The target is an Hcy-binding domain-containing protein from Teleostei.

Target sequence: MACTPFILDGGISTELEERGFHIQGDPLWSARILYTNPNAVKDAHYSFLQGGSDVITTATYQASIEGFTKHLGFKPEEAEDLMMSGVRLAKESAADFMASSCFTADRKVPLVAGSVGPFGAFLHDGSEYTGVYASSMSVEELKNWHRPQIRCLVAAGVDLLALETIPSLKEAEALVELLREFPDAKAWLSFSCKDAQSISDGNTFAKAVQVTSNSPQLVAVGVNCSPPALVKPLLESAKSQRAPDMNWVVYPNSGESWDHSTGWRTDSKTIPFTELSVEWKEQGALWIGGCCRISPADIAQLKSRLTQPQKSQS

Starting minibinder: MEKLQITKKDLDELMKLKGLTKKDLYEQQEEENEKNSKGKIPISFTTFLQKNYGDEFKKIKEENQ

Computed backbone of the complex, before any changes:
């Protein structure tokens, strides 16, 4: 019997928008809400737990000391406190969930993952999906950029880090190297991808997996915030490069296109990612969830689909 | 990786085996966090469980196979 997947959460910024917060266009995205309306962040986390998430990811994807200083006028200490509060809110939400009747016998004790976005997320210019900045930055510069964020998340007591939407092999290597400065920390590492074979910077996903897959601190490697249809061929392309004990992490978007002038294109037709998730589980994905526009209701569908008995295939 | 897959059922079995309540476990977590408060990071409930009862959870899962 294979282990049951960890069900991740979905798009916290989408959930906050449903609650009336304006996230699109904000250079801090959902991280501003940590400051303006922390209870809304806690409630969004709780909604994902009620939907079936085993892992909730902190609202820190675009959080940085420099970003909070620049956009909120914070001193470094205040920026650090705000970032760490993202972890506290998630932990409080998990504790409330475990005290509720929704915490049933087969549910996992929830994990809190500290979200770390790429340097391009701070730039707020779409480069998290190209990685162009990496050609002009050294590994050490990328490590120095990420060190304060990771230190805060580890200091606040996350169960693991979500090193997510990483567009370039150089930045992934920098993050894996940086993790060694935090020897008790665990993480997953997920890439943004431009097609069915390549991460955003043009390196093959197979090479990205080869370079990162043997880190003892990574519980999984994989992909996030790509169209769901790319997941299966990406995983297939890197199958032989995955270390024997390494798991896949997969959380695509809902499949709609993004247009900088109009936002998400709601007229797109896509296969629901929840139908495709069975294939990902069969390919060895143990960490499965959603990214942009994935609601708590979508997580409930995902959980239902992944926990149904599969028909035998001999 | 399997130590991260503690279910409510596993937790209930641990509590029965040890004669502990959930409140007792939270108090142990709080005591550990207080001992570590100087320059140390409060640990999550899941990390506390894995650190202090990981071997018991492994045994519980093996018995439920």
């Amino acid at each position: 019997m294979a282990c049951t997947p960890f069900i991740l959460d979905g798009g916290i910024s989408t959930e906050l928008e449903e609650r009336g917060f304006h996230i699109q266009g904000d250079p801090l995205w959902s991280a501003r809400i940590l400051y303006t309306n922390p209870n809304a962040v806690k409630d969004a986390h709780y909604s994902f737990l009620q939907g079936g998430s085993d892992v909730i990811t902190t609202a820190t994807y675009q959080a940085s000391i420099e970003g909070f200083t620049k956009h909120l006028g914070f001193k470094p200490e205040e920026a650090e406190d705000l970032m760490m509060s993202g972890v506290r809110l998630a932990k409080e939400s998990a504790a409330d969930f475990m005290a509720s009747s929704c915490f049933t016998a087969d549910r996992k004790v929830p994990l809190v993952a500290g979200s770390v976005g790429p340097f391009g997320a701070f730039l707020h210019d779409g480069s998290e999906y190209t990685g162009v900045y990496a050609s002009s930055m050294s590994v050490e510069e990328l490590k120095n950029w990420h060190r304060p964020q990771i230190r805060c998340l580890v200091a606040a007591g996350v169960d693991l880090l979500a090193l997510e939407t990483i567009p370039s092999l150089k930045e992934a290597e920098a993050l894996v190297e940086l993790l060694r400065e935090f020897p008790d920390a665990k993480a997953w590492l997920s890439f943004s991808c431009k097609d069915a074979q390549s991460i955003s910077d043009g390196n093959t996903f197979a090479k990205a997996v080869q370079v990162t897959s043997n880190s003892p601190q990574l519980v999984a490697v994989g992909v996030n915030c790509s169209p769901p249809a790319l997941v299966k061929p990406l995983l297939e392309s890197a199958k032989s490069q995955r270390a024997p004990d390494m798991n896949w992490v997969v959380y695509p978007n809902s499949g709609e296109s993004w247009d900088h002038s109009t936002g998400w294109r709601t007229d797109s037709k896509t296969i629901p990612f929840t139908e495709l998730s069975v294939e990902w589980k069969e390919q060895g994905a143990l960490w499965i969830g959603g990214c942009c526009r994935i609601s708590p209701a979508d997580i409930a569908q995902l959980k239902s689909r992944l926990t149904q008995p599969q028909k035998s295939q001999s | 990786m399997e130590k991260l897959q503690i279910t409510k059922k596993d937790l209930d079995e641990l509590m029965k085996l040890k004669g502990l309540t959930k409140k007792d476990l939270y108090e142990q977590q709080e005591e550990e966090n207080e001992k570590n408060s100087k320059g140390k990071i409060p640990i999550s409930f899941t990390t506390f469980l894995q650190k202090n009862y990981g071997d018991e959870f492994k045994k519980i899962k093996e018995e439920n196979q």

None of these binders was made or assayed, so every structure and binding effect is a prediction.

## Design 1: I6->Q/I41->V

I6->Q/I41->V is predicted to be harmful. In the starting binder, loop residue I6 lies against target V109 and pairs with its backbone, while I41 covers target V154 and A155. The variant cannot be placed reliably, so neither substitution can be singled out, and the start remains the running best.

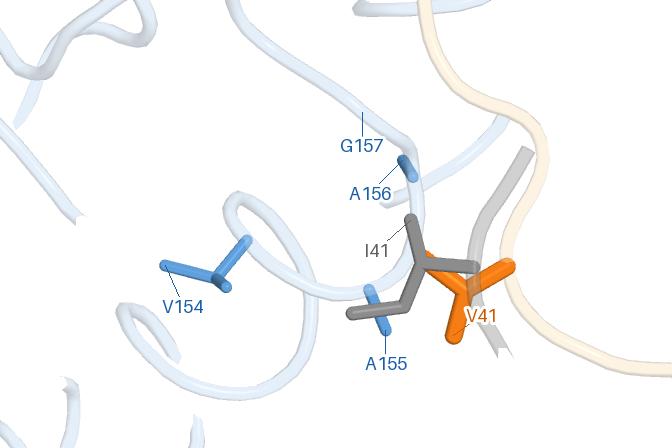
I41->V near target V154, A155 and A156, with the old side chain gray, the new one orange and target residues blue. In every panel, a dashed line is a polar contact in that particular model; the text goes by what most predictions agree on, which may be fewer bonds.

## Design 2: I43->L

I43->L is predicted to strengthen binding and is kept. Neither side chain contacts the target consistently, although binder P42 replaces I41 against target A155. Leucine may act indirectly by adjusting the loop.

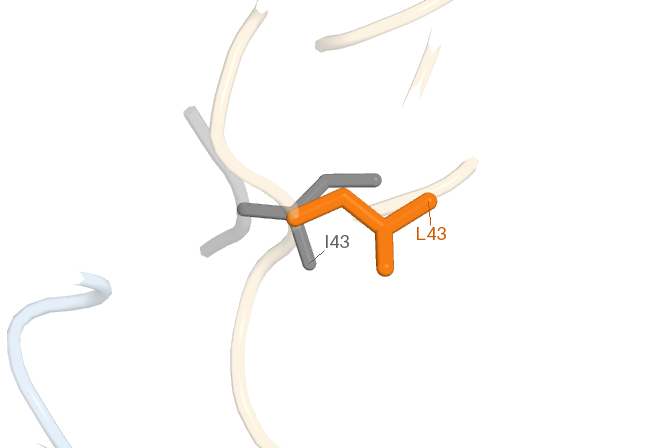
I43->L, with no target residue near enough to show.

## Design 3: I41->Q/T46->A

I41->Q/T46->A is predicted to be highly advantageous and becomes the running best. Q41 still rests on target V154 and adds a hydrogen bond to the V158 backbone, which an isoleucine side chain cannot do. In binder helix 3, A46 only grazes target L111, where threonine packed, while T47 gains a hydrogen bond to target D159 and L49 meets target V109. The smaller residue may let the helix settle, but either substitution could be responsible.

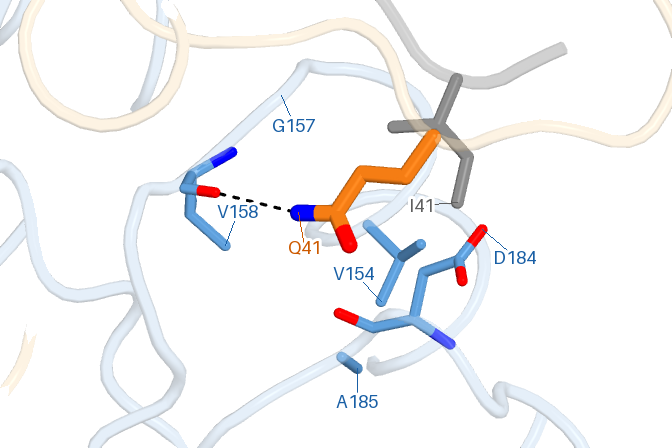
I41->Q beside target V154, G157 and V158.

## Design 4: L11->A/F45->I

L11->A/F45->I is predicted to be very damaging and is dropped. In helix 1, alanine loses leucine's light touch on target V109. I45 meets target M98 as phenylalanine did, but binder L49 leaves target V109. Shrinking both hydrophobic residues may loosen the helices over this patch.

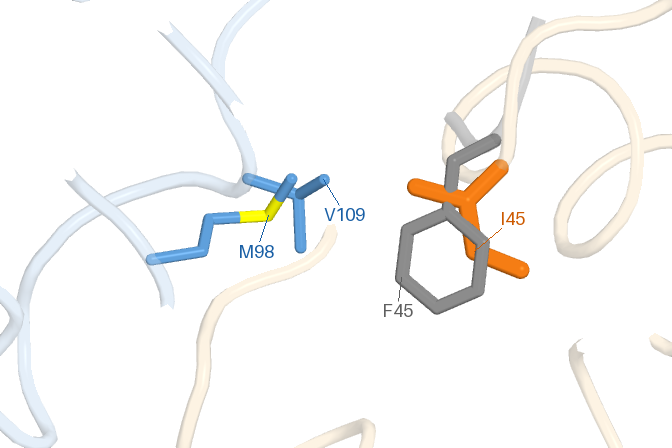
F45->I beside target M98 and V109.

## Design 5: I6->L/K22->E

I6->L/K22->E is predicted to weaken binding greatly, so the running best stands. L6 preserves isoleucine's packing and backbone pairing with target V109. In helix 2, E22 loses lysine's hydrogen bond to the target M98 backbone. A carboxylate cannot donate to a backbone carbonyl, although this pair does not isolate its effect.

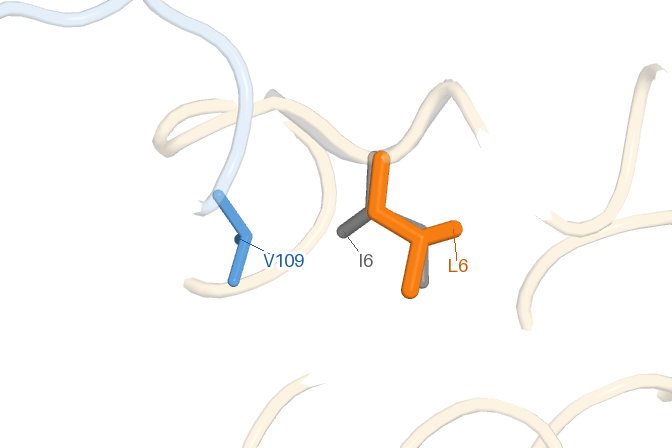
I6->L against target V109.

## Design 6: L4->A/L11->F

L4->A/L11->F is predicted to be very harmful and is discarded. Loop residue A4 sits against target F6, which leucine only brushed, and position 11 trades a faint contact with target V109 for one with M98. These contacts do not explain so large a setback.

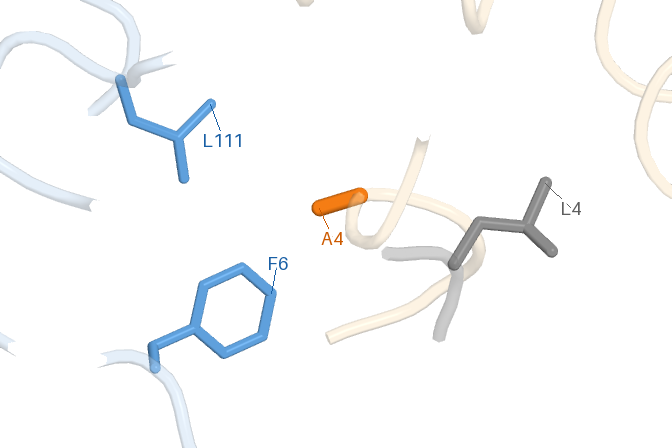
L4->A near target F6 and L111.

## Design 7: Q5->R/K22->E

With Q5->R/K22->E, binding is predicted to weaken sharply, and neither is kept. Loop residue Q5 hydrogen-bonds to target T4 and K108. Arginine retains the bond to the T4 backbone but loses the others and places a positive charge beside K108, suggesting repulsion. E22 again loses the link to target M98 and may share the blame.

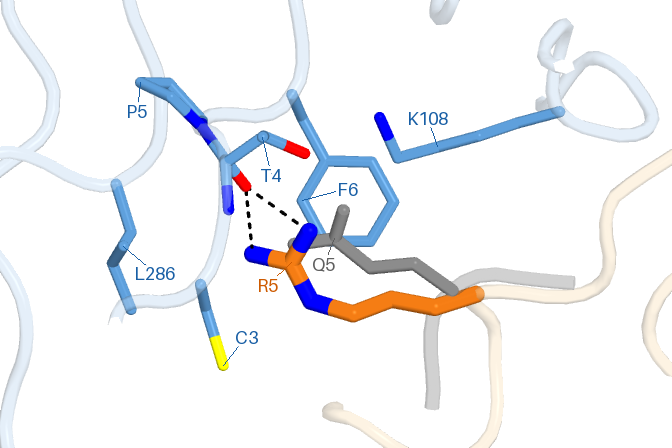
Q5->R among target T4, F6 and K108.

## Design 8: E2->T/F45->Y

E2->T/F45->Y is predicted to be harmless, without a gain that would change the running best. Position 2 has no lasting contact either way, and tyrosine keeps an aromatic ring on target M98. Binder K22 loses its hydrogen bond here too, so that loss alone is unlikely to explain the K22->E results.

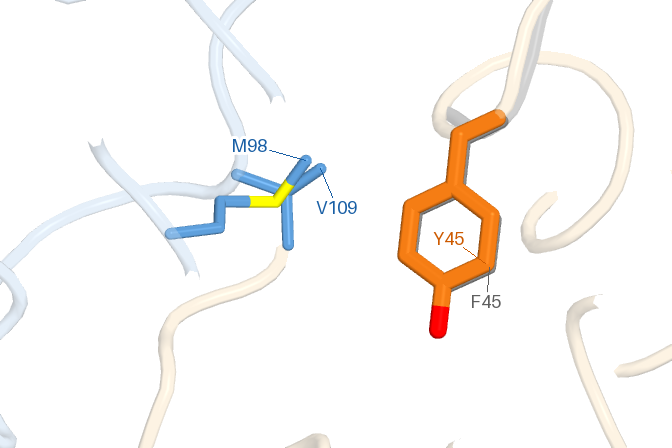
F45->Y beside target M98 and V109.

## Design 9: K8->I/K9->S

K8->I/K9->S is predicted to be severely damaging and is rejected. These helix 1 lysines lie along the target's F103 to A105 loop, forming backbone hydrogen bonds with R107 and A105. Their long side chains may help seat the helix, but the variant's placement is too uncertain to tell.

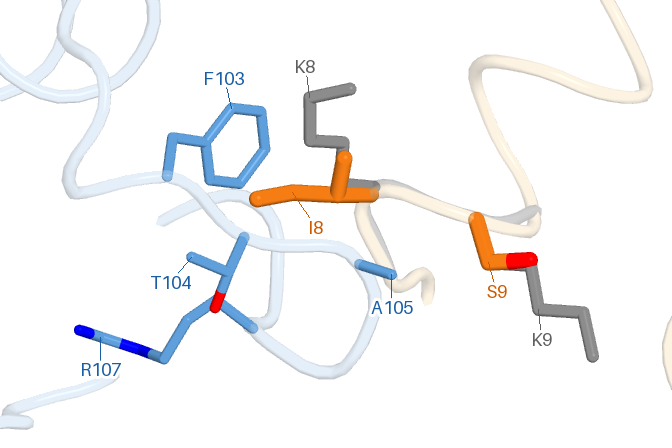
K8->I/K9->S overlaid on the earlier pose, near target F103, T104, A105 and R107.

## Design 10: S44->A/T47->S

S44->A/T47->S is predicted to be helpful, and both carry forward. Previously, both hydroxyl-bearing residues hydrogen-bonded to target D159. Now S47 holds that aspartate through its side chain and backbone, while A44 rests against it and pairs with the target G157 backbone. Smaller side chains plausibly let the main chain approach more closely.

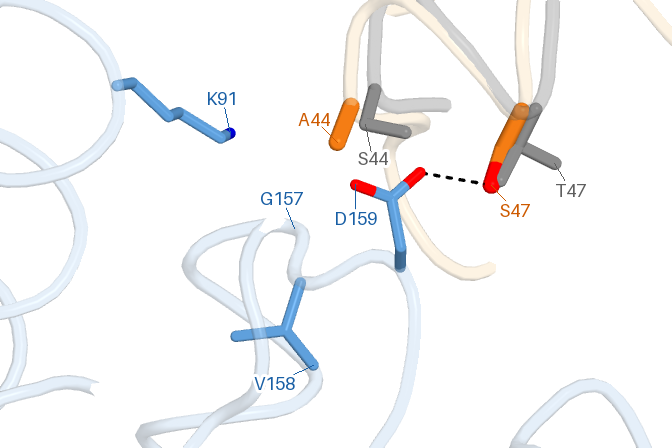
S44->A/T47->S near target K91, G157 and D159.

## Design 11: K3->I/K22->M

K3->I/K22->M is predicted to strengthen binding, giving a new running best. K3 had no stable partner, whereas I3 nestles among target L111, L160, K186, V219 and W287, a largely hydrophobic patch suited to isoleucine. The binder shifts, bringing M1 to target P216 and Q217 and taking Q41 off target V154 and V158. M22 gives up the bond to target M98, so I3 is the likelier contributor, though it is not tested alone.

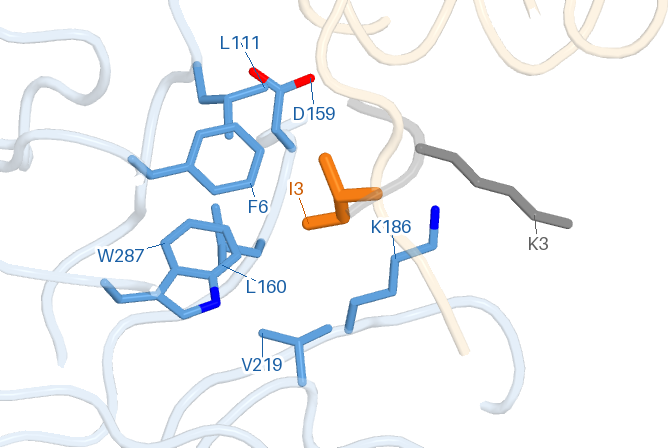
K3->I near target L111, L160, V219 and W287, with the old binder overlaid on the new pose.

## Design 12: L4->F/F45->Y

L4->F/F45->Y is predicted to be harmful and is set aside. F4 only skims target F6, as leucine did, and Y45 stays on target M98. Tyrosine was tolerated earlier, which casts suspicion on F4, although the pose has since changed.

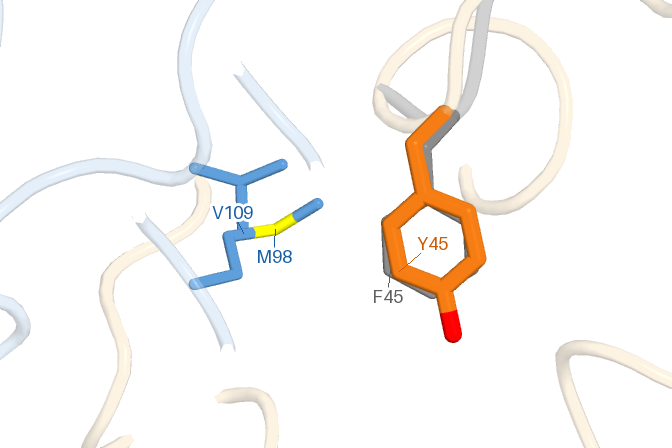
F45->Y next to target M98 and V109.

## Design 13: A46->G

A46->G is predicted to be tolerated, with no clear benefit, so alanine stays. Glycine keeps glancing contacts with target V109, L111 and D159 and loses one with P110. The methyl group apparently contributes little.

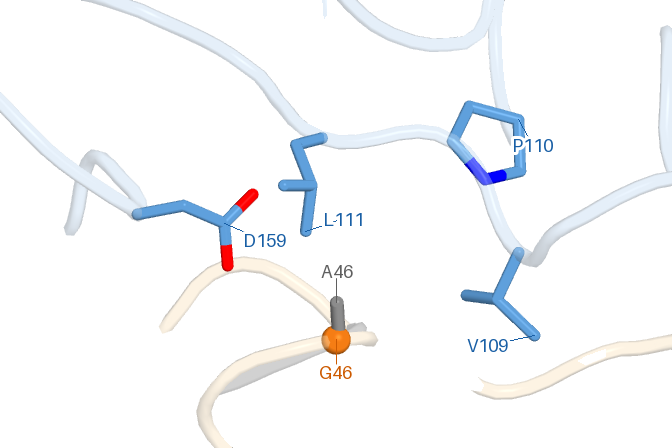
A46->G near target V109, P110, L111 and D159.

## Design 14: M1->L/K9->V

M1->L/K9->V is predicted to leave binding about unchanged and is not adopted. L1 exchanges contacts with target D184 and P216 for L218 and V219. V9 still touches target A105 but lacks the backbone hydrogen bond. Gains and losses may cancel.

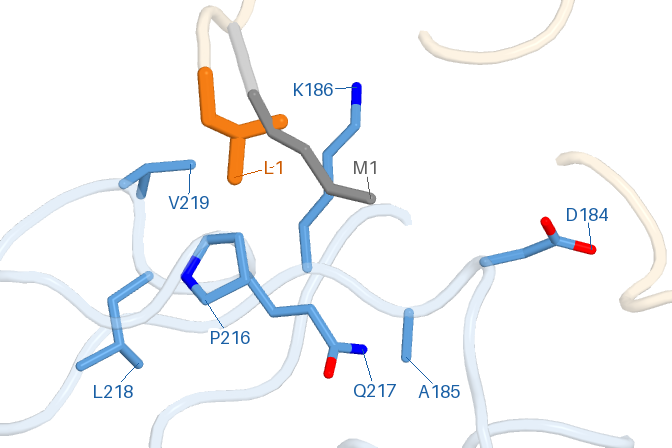
M1->L near target K186, Q217, L218 and V219.

## Design 15: F45->M/L49->M

F45->M/L49->M is predicted to be harmless but does not displace the running best. The methionines preserve contact with target M98 and V109, respectively, suggesting that flexible hydrophobic side chains suffice here.

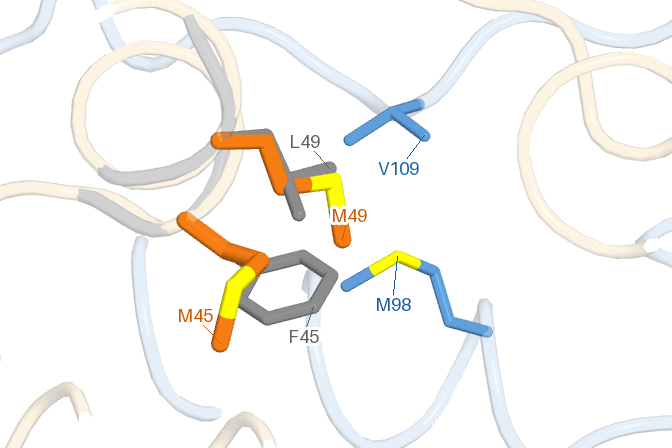
F45->M/L49->M against target M98 and V109.

## What the predictions favor

Design 11 is the best overall and is predicted to bind far better than the start. It carries K3->I/K22->M/I41->Q/I43->L/S44->A/T46->A/T47->S.

Final sequence: MEILQITKKDLDELMKLKGLTMKDLYEQQEEENEKNSKGKQPLAFASFLQKNYGDEFKKIKEENQ

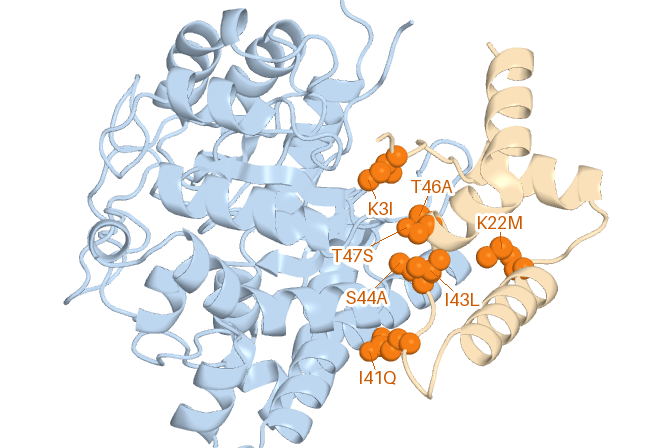
The final complex, with the target pale blue, the binder pale orange and side chains that differ from the start as orange spheres.

The predictions favor a binder whose N-terminal stretch follows the target surface: hydrophobic I3 in the patch around target L111 and W287, neutral polar Q5 beside target T4 and K108, and backbone pairing from I6, K8 and K9 to target V109, R107 and A105.

Further along, they favor polar Q41, which ends up hydrogen-bonded to target M84, R88 and K91, along with leucine at 43, small residues at 44 and 46, and serine at 47 for target D159. Sizeable hydrophobic residues at 45 and 49 cover target M98 and V109.

Substitutions to avoid, all judged only in pairs, include glutamate at 22, arginine at 5, glutamine at 6, alanine or phenylalanine at 4 or 11, isoleucine at 45, and replacing K8 and K9 together.